# Tuning an antibody against a SPASM domain protein

The starting design was an antibody Fv set against a largely helical surface of a 4Fe4S-binding SPASM domain-containing protein from Sulfolobaceae, possibly just one domain of it. All structures and shifts in binding described here were predicted, not measured.

Target: MDTDILYSRIPIPTNWGEVGLVIAPNGDIYPGSEATSIPLSKLGNIKNDSLVEIWFSNPLLNKIRSLSFLREPCKSCEVKKLCRGGFRFNAYITKNDLFAPDPSCQLVKDYIGKS

Starting design: VH: EVQLVESGGGLVQPGGSLRLSCAASGFTSDDDFMHWVRQAPGKGLEWVSAIFLNIGFTYYADSVKGRFTISRDNSKNTLYLQMNSLRAEDTAVYYCARGGDDDDDYPFVMAVWGQGTLVTVSS VL: DIQMTQSPSSLSASVGDRVTITCQASQDIIDFLNWYQQKPGKAPKLLIYDAYELHTGVPSRFSGSGSGTDFTFTISSLQPEDIATYYCQQAFNLPLTFGQGTKVEIK

This is the structural model for those sequences.
């Protein structure tokens, strides 16, 4: 599948656990800049925790990296390794559920519409 | 095929020291934690300590901080718990535990346990 | 520290009965919750991880559900070999913490 066509059809992929960590002004550590609005995504605080330890051992980051959090339709999705469940912020703000499918995805909209 | 075997338990006086060992065999990955979990007679399970095998970061319950040290011998596939300044309330069966090697296992999931070793702290 | 509260502390049921145990966390732990079975004189055995995922080799009569703070463990049809104490354990943050246990007996 052409990469340009693929990205026009899927939501922004999650990069939590893939590219880096964000430190908020109060020292709280998050998996991404948008995650600072999601208290449940807090990974620790720089005053008390090692960034290296968090990167390798944090349960949330490991669950996201492994894709074990995926639910249908994403769990069976052909492009799940590229999409990685879509944008976690969209899932959280829309569904109040950090592991929900990204509702901006057309396949997710179609799946939910049938229920 | 994967196995954990604890040893080193016994009777010790308050203030004494004891070192527990946990021999691990059959594991192929260091991308996991190993834990010590204890159970006082007739009581529930209490987490004591963990080490992340890859990097060697160590963690302790508040009740044992400063008295217990978790470590491992990289060459022997052996986990240790050095227990100093022992108290009567440290009397328990001590288990070592870790995840399995398959991709179903995540941090803080204890799929594999040893048989336990009894530590009795009594004068 | 995250406190885990199990209910009930003990129960008796007949073979074939549906058994339900609940576990409540003092804060939101998403679905990072495990269930263990422990028979007298034996080490705990993992049954369920991530609130609802059956560990390899665990019979399908065992199940788990819930997220956030409220979790449920169910044995759909109690068997004689299920006499044990069951523990929940949060896997969200260190220190790891267990519920106080639920002793299950056959009438």
């Amino acid at each position: 599948m052409d990469t340009d066509i693929l990205y026009s059809r899927i939501p922004i992929p999650t990069n939590w656990g893939e590219v880096g960590l964000v430190i908020a002004p109060n020292g709280d550590i998050y998996p991404g800049s948008e995650a600072t609005s999601i208290p449940l995504s807090k990974l620790g605080n720089i005053k008390n925790d090692s960034l290296v330890e968090i990167w390798f051992s944090n349960p949330l980051l490991n669950k996201i990296r492994s894709l074990s959090f995926l639910r249908e339709p994403c769990k069976s999705c052909e492009v799940k390794k590229l999409c990685r469940g879509g944008f976690r912020f969209n899932a959280y703000i829309t569904k109040n559920d950090l592991f929900a499918p990204d509702p901006s995805c057309q396949l997710v909209k179609d799946y939910i519409g049938k229920s | 095929e994967v196995q954990l075997v604890e040893s080193g338990g016994g009777l010790v006086q308050p203030g004494g020291s004891l070192r527990l060992s946990c021999a691990a065999s059959g594991f192929t990955s260091d991308d996991d934690f190993m834990h010590w979990v204890r159970q006082a007679p007739g009581k529930g399970l209490e987490w004591v300590s963990a080490i992340f095998l890859n990097i060697g970061f160590t963690y302790y319950a508040d009740s044992v901080k400063g008295r217990f040290t978790i470590s491992r011998d990289n060459s022997k596939n052996t986990l240790y718990l050095q227990m100093n300044s022992l108290r009567a309330e440290d009397t328990a069966v001590y288990y070592c535990a870790r995840g399995g090697d398959d991709d179903d296992d995540y941090p803080f999931v204890m799929a594999v346990w040893g048989q336990g070793t009894l530590v009795t702290v009594s004068s | 520290d995250i406190q885990m509260t199990q209910s009930p502390s003990s129960l008796s049921a007949s073979v074939g009965d549906r058994v339900t145990i609940t576990c409540q966390a003092s804060q939101d732990i998403i679905d990072f919750l495990n269930w263990y079975q422990q028979k007298p004189g034996k080490a705990p055995k993992l049954l369920i991880y991530d609130a609802y995922e059956l560990h390899t080799g665990v019979p399908s009569r065992f199940s788990g559900s819930g997220s956030g703070t409220d979790f449920t463990f169910t044995i759909s049809s109690l068997q004689p070999e299920d006499i044990a104490t069951y523990y929940c354990q949060q896997a969200f943050n260190l220190p790891l913490t267990f519920g106080q246990g639920t002793k299950v007996e056959i009438k």

Numbering runs sequentially along each chain. H: and L: mark the antibody's heavy and light chains, and residues without a prefix belong to the target.

The heavy chain's CDR-H1 and CDR-H2 covered the helical residues Val52, Glu53, Phe56 and Ser57, while CDR-H3 reached Pro59, Asn62 and Ser68. The light chain lay against Leu40, Pro59 and Phe99, and paired L:Asp31 and L:Asp50 with Lys63. Each mutant was built from the working design, the best so far, and compared with it.

## H:F57Y and L:I30L

H:Phe57 rested on Val52 and Glu53, and L:Ile30 on Leu40 and Phe99. One gained a hydroxyl and the other had its branch point moved. The mutant ranked far worse. It could not be placed reliably on the target, and neither change could be singled out as the cause.

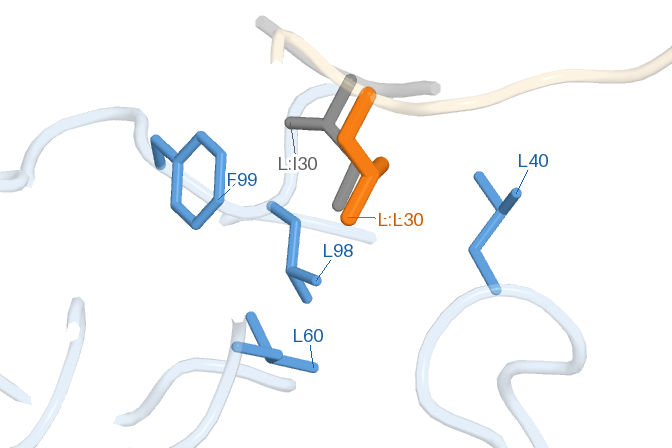
L:I30L beside Leu40, Leu60, Leu98 and Phe99, with the old side chain gray, the new one orange and target residues blue. Here and below, any dashes link polar atoms that lie close in one sampled model; the text goes by what most predictions agree on, which may be fewer bonds.

## L:D31Q

L:Asp31 formed a salt bridge with Lys63 and touched Phe99. With the longer, neutral glutamine there, computed binding went down. No dependable pose emerged, but the likely cost was the negative charge that had complemented the lysine.

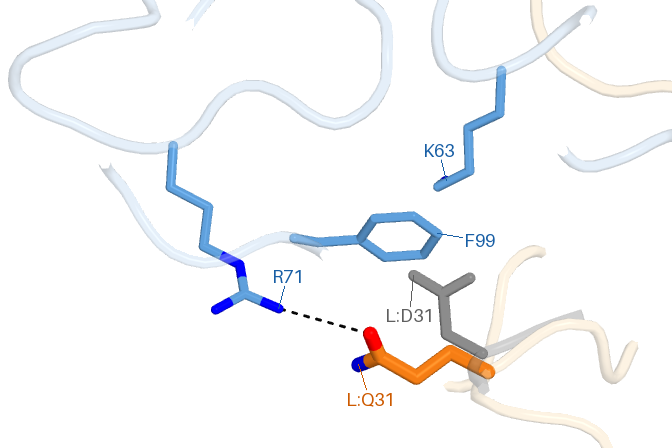
L:D31Q with Lys63, Arg71 and Phe99.

## H:F33E and H:Y59G

H:Phe33 lay against Ser57, while H:Tyr59 leaned on Glu53 and hydrogen-bonded to it. Replacing them with glutamate and glycine sent computed binding sharply down and left the pose uncertain. Losing both rings while adding an acid near Glu53 could plausibly explain this.

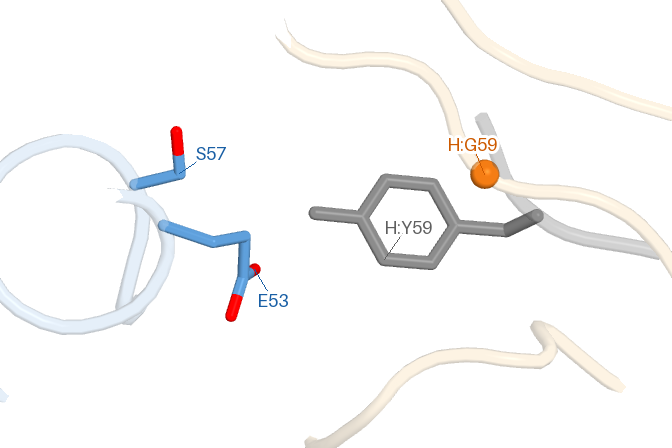
H:Y59G with Glu53 and Ser57.

## H:F52Q and L:F32L

H:Phe52 covered Phe56 and Ser57, and L:Phe32 sat among Pro59, Lys63 and Phe99. The mutant with glutamine and leucine in their places ranked much worse, with no trustworthy pose. Each chain had given up a broad aromatic face, and either loss might have mattered.

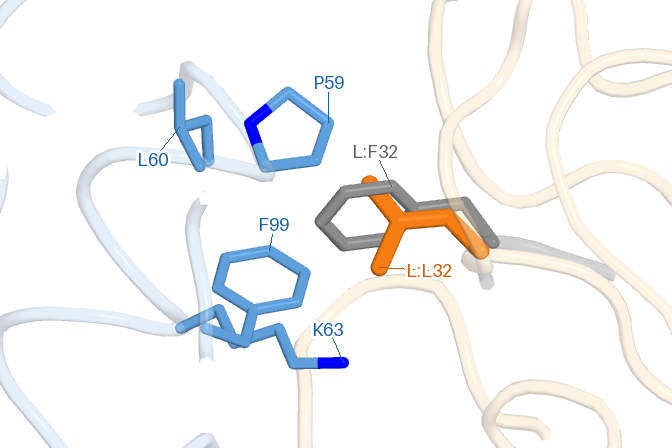
L:F32L among Pro59, Leu60, Lys63 and Phe99.

## H:P107I and L:F32P

H:Pro107, which touched Asn62, became isoleucine, and L:Phe32 traded its ring, lodged among Pro59, Lys63 and Phe99, for proline. Computed binding fell steeply, and the prediction did not settle on a pose. Removing one proline and introducing another may have reshaped both loops, on top of the lost aromatic contact.

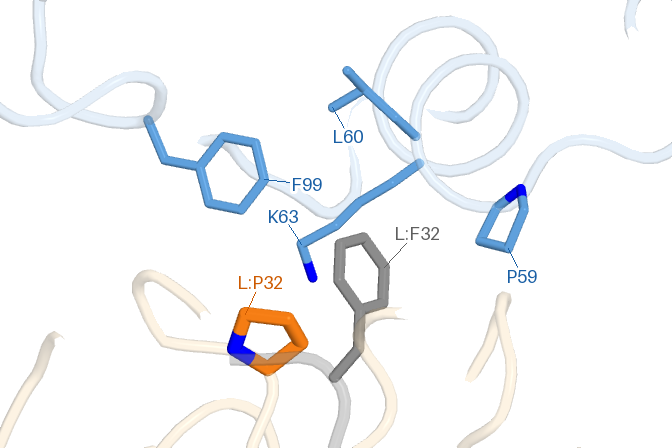
L:F32P among Pro59, Leu60, Lys63 and Phe99.

## H:Y59I and L:D31G

These changes replaced H:Tyr59, hydrogen-bonded to Glu53, and L:Asp31, which met Lys63 and Phe99. This mutant ranked far worse and had no reliable placement. Isoleucine cannot supply that hydrogen bond, nor glycine the salt bridge, so both chains probably lost a polar anchor.

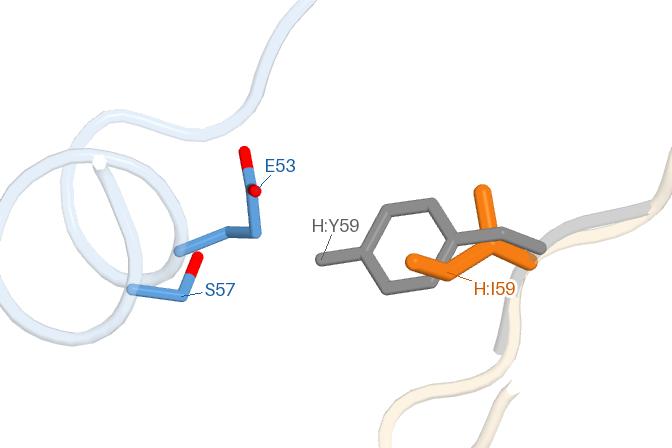
H:Y59I with Glu53 and Ser57, the mutant laid onto the earlier design's pose.

## H:F57Y and H:D105Y

Tyrosine replaced both H:Phe57, which lay on Val52 and Glu53, and H:Asp105, which had no consistent partner. Computed binding went up, and the pair entered the working design.

H:Tyr57 now lay along the loop of Asn48, Asp49 and Ser50, and H:Tyr105 reached Asn62. Elsewhere, H:Phe52 let go of Phe56 and H:Tyr106 lost its hydrogen bond to Ser68. The newly covered surface may have outweighed those losses, though the credit could not be divided.

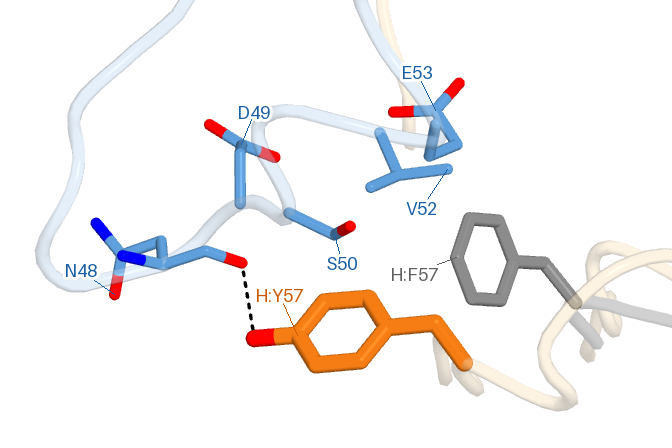
H:F57Y with Asn48, Asp49, Ser50, Val52 and Glu53.

## H:F108G

H:Phe108 rested its ring on Pro59. Cutting it back to glycine made the design rank worse.

The glycine made no lasting contact, the pose shifted, and H:Pro107 also came off Pro59. New contacts elsewhere, including H:Phe52 with Phe56 and H:Tyr106 with Lys63, did not compensate. Aromatic rings stack well against proline, and this one probably helped seat CDR-H3.

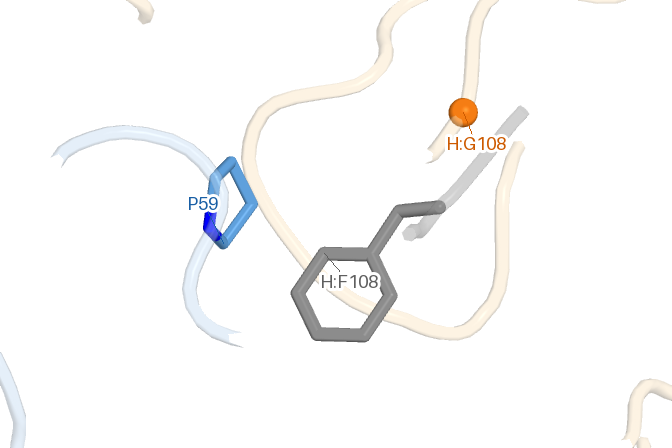
H:F108G with Pro59.

## L:I30L

This time the change at L:Ile30, the neighbor of Leu40 and Phe99, came alone. Computed binding went down. Leucine touched the same residues, so the contacts did not explain the drop. Isoleucine's branching close to the backbone may simply suit this spot better.

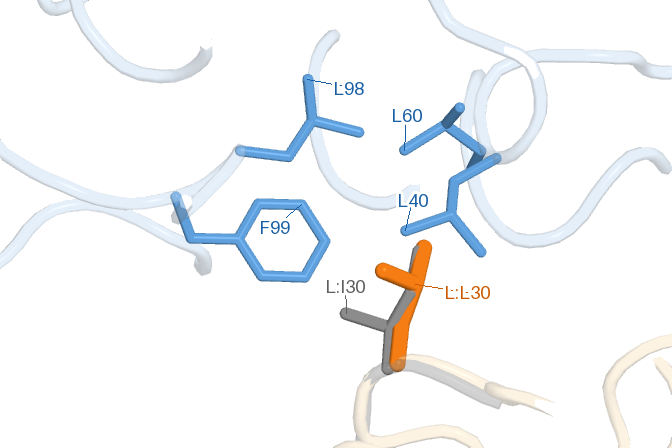
L:I30L beside Leu40, Leu60, Leu98 and Phe99.

## H:D104P

H:Asp104 belonged to a run of aspartates in CDR-H3 and had no regular contact with the target. The proline mutant ranked far better and became the working design.

H:Pro104 settled against Ser66, H:Phe52 regained Phe56, and H:Ile55 picked up Glu53. Proline restricts the backbone, so it may have held the loop in a shape that fitted the target. Removing a charge from a crowded acidic stretch could also have helped.

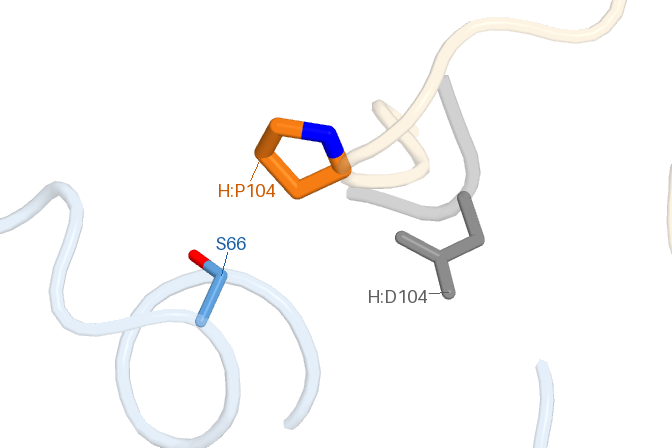
H:D104P with Ser66, the old binder laid onto the new pose.

## H:I55F and H:F108G

H:Ile55, by now against Val52 and Glu53, grew to phenylalanine, while H:Phe108 gave up its ring over Pro59. Together they drove computed binding far down.

H:Phe55 met Phe56 instead, and H:Gly108 held nothing consistently. H:Phe33 and H:Phe52 lost Glu53, and H:Tyr57 moved from Asp49 to Glu53. The glycine had already hurt on its own, and the bulkier residue at H:55 may have added to that by displacing CDR-H2.

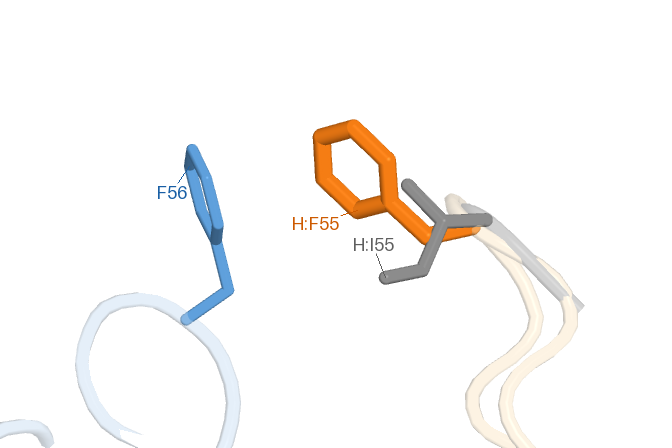
H:I55F with Phe56, the old binder laid onto the new pose.

## H:Y106R and L:L94N

Neither H:Tyr106 nor L:Leu94 kept a persistent contact with the target at this stage. With arginine and asparagine in their places, the mutant ranked better, and both changes were carried forward.

Neither new residue engaged the target consistently, but H:Tyr59 gained a hydrogen bond to Asp49. Any benefit was probably indirect, perhaps through loop shape or arginine offsetting nearby aspartates.

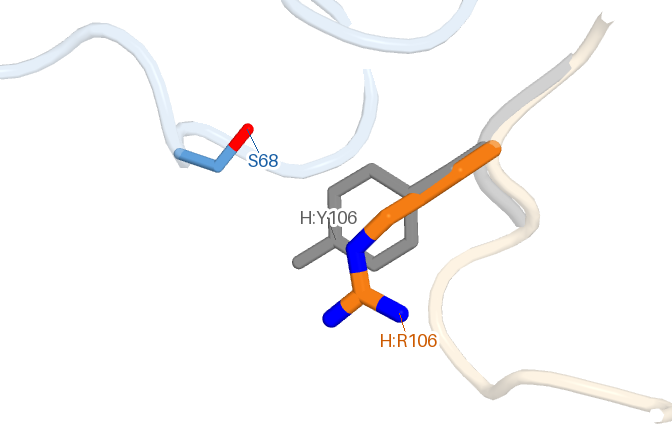
H:Y106R with Ser68.

## H:Y57F

H:Tyr57 now hydrogen-bonded to the backbone of Asn48 and lay against Asp49, Ser50 and Glu53. Removing its hydroxyl left computed binding about level, and the working design kept tyrosine.

Phenylalanine retained only Asp49 and Ser50, so the hydrogen bond seemed to be worth little. That hinted that H:D105Y had driven the earlier paired gain, although the surroundings had since changed.

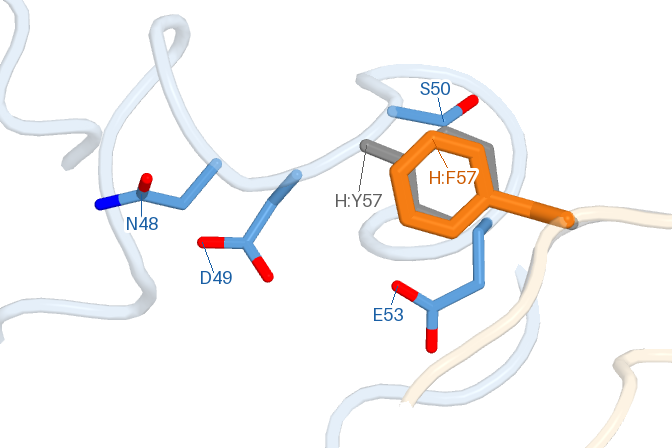
H:Y57F with Asn48, Asp49, Ser50 and Glu53.

## H:I55K and L:D50N

Lysine replaced H:Ile55, which sat on Val52 and Glu53, and asparagine replaced L:Asp50, a salt-bridge partner of Lys63. The result ranked far worse.

H:Lys55 lay against Phe56 rather than pairing with Glu53, and L:Asn50 only grazed Lys63 and Ser68. H:Phe33 and H:Phe52 lost Glu53, and H:Tyr57 its bond to Asn48. Both the missing salt bridge and a disturbed CDR-H2 were plausible causes.

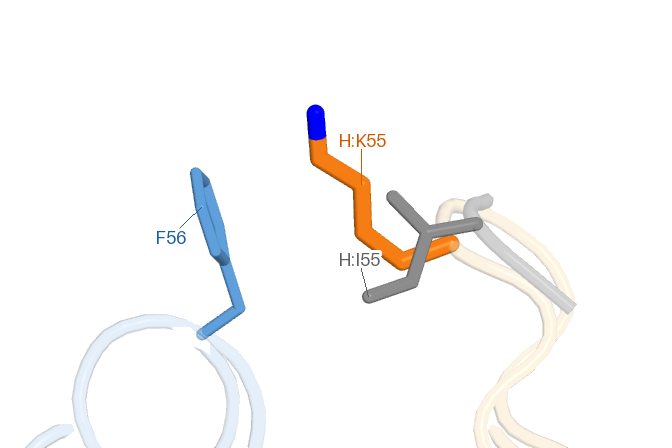
H:I55K with Phe56, the old binder laid onto the new pose.

## H:Y105M and L:D31S

H:Tyr105 spanned Ser57 and Asn62, while L:Asp31 paired with Lys63 and touched Phe99. Computed binding went down when they became methionine and serine.

H:Met105 merely brushed Asn62, and L:Ser31 kept only a faint contact with Phe99. The loss fitted the earlier costs of neutralizing L:31, though flexible methionine may also have been a poor substitute for a flat ring.

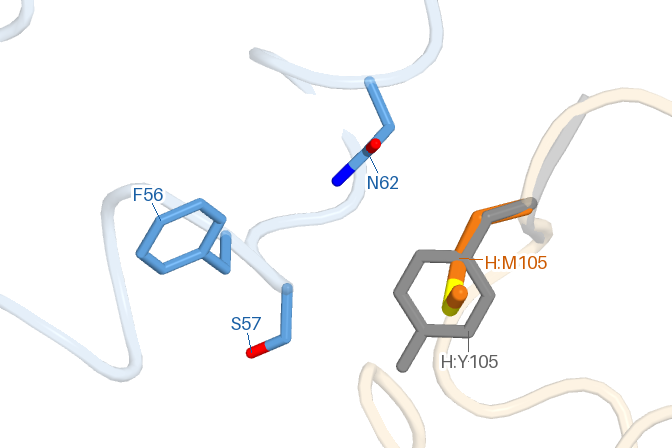
H:Y105M with Phe56, Ser57 and Asn62.

## H:Y57T

The much smaller threonine replaced H:Tyr57, which bonded to the Asn48 backbone and touched Asp49, Ser50 and Glu53. The mutant ranked about the same and was not adopted.

H:Thr57 rested on Glu53 and hydrogen-bonded to it, while H:Tyr59 lost its bond to Asp49. One set of contacts apparently compensated for another, suggesting that this position did not need a ring.

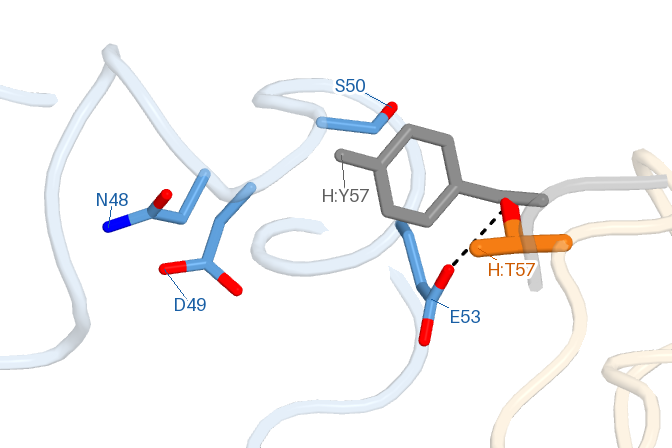
H:Y57T with Asn48, Asp49, Ser50 and Glu53.

## L:D28W

L:Asp28 touched the hydrophobic Leu40. Putting tryptophan there lowered computed binding.

The new ring still met Leu40, but L:Ile30 lost that contact, and both L:Asp31 and L:Phe32 lost Phe99. The large side chain probably pushed the rest of CDR-L1 off its footing.

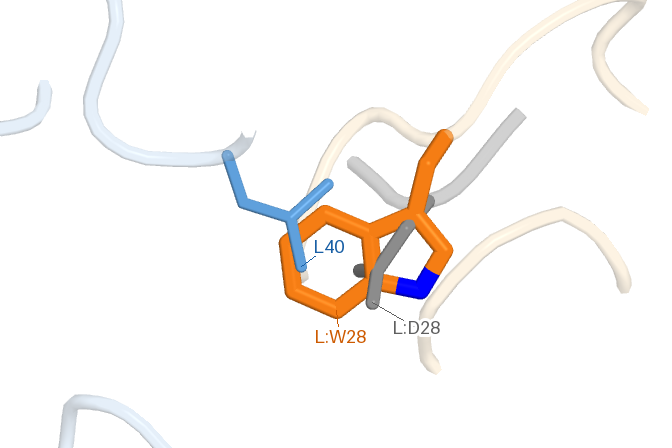
L:D28W with Leu40.

## The resulting design

The best design carried H:F57Y, H:D104P, H:D105Y, H:Y106R and L:L94N. It ranked far better than the start, and its interface was predicted with confidence.

Final design: VH: EVQLVESGGGLVQPGGSLRLSCAASGFTSDDDFMHWVRQAPGKGLEWVSAIFLNIGYTYYADSVKGRFTISRDNSKNTLYLQMNSLRAEDTAVYYCARGGDDDPYRPFVMAVWGQGTLVTVSS VL: DIQMTQSPSSLSASVGDRVTITCQASQDIIDFLNWYQQKPGKAPKLLIYDAYELHTGVPSRFSGSGSGTDFTFTISSLQPEDIATYYCQQAFNNPLTFGQGTKVEIK

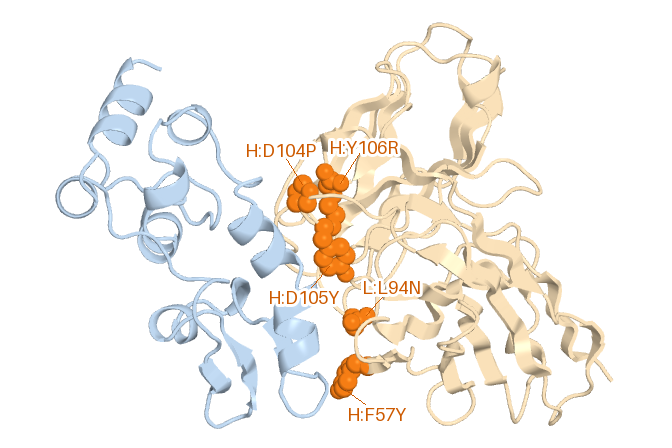
The whole final complex, with the target pale blue, the binder pale orange and side chains that differ from the start shown as orange spheres.

## What this target wants

On the light chain, the predictions favored acids at L:31 and L:50 facing Lys63, isoleucine at L:30 against Leu40 and Phe99, and phenylalanine at L:32 among Pro59, Leu60, Lys63 and Phe99. The evidence was most direct for L:30 and L:31, which were changed alone.

In CDR-H3, they favored proline at H:104 against Ser66, the clearest single gain, and a ring at H:108 over Pro59. Changes tested only in pairs also supported tyrosine at H:105 and proline at H:107, both beside Ser57 and Asn62.

Along Val52 to Ser57, the preferred set was aromatic H:Phe33 and H:Phe52, compact hydrophobic H:Ile55, and H:Tyr59 hydrogen-bonding to Asp49 and Glu53, again judged from paired changes. H:57 was forgiving, with tyrosine, phenylalanine and threonine ranking alike.

The predictions argued against neutralizing the partners of Lys63, stripping rings from the core of the interface, or adding bulk at L:28 and probably H:55. Every improvement included a change to a CDR-H3 residue that had no firm hold on the target.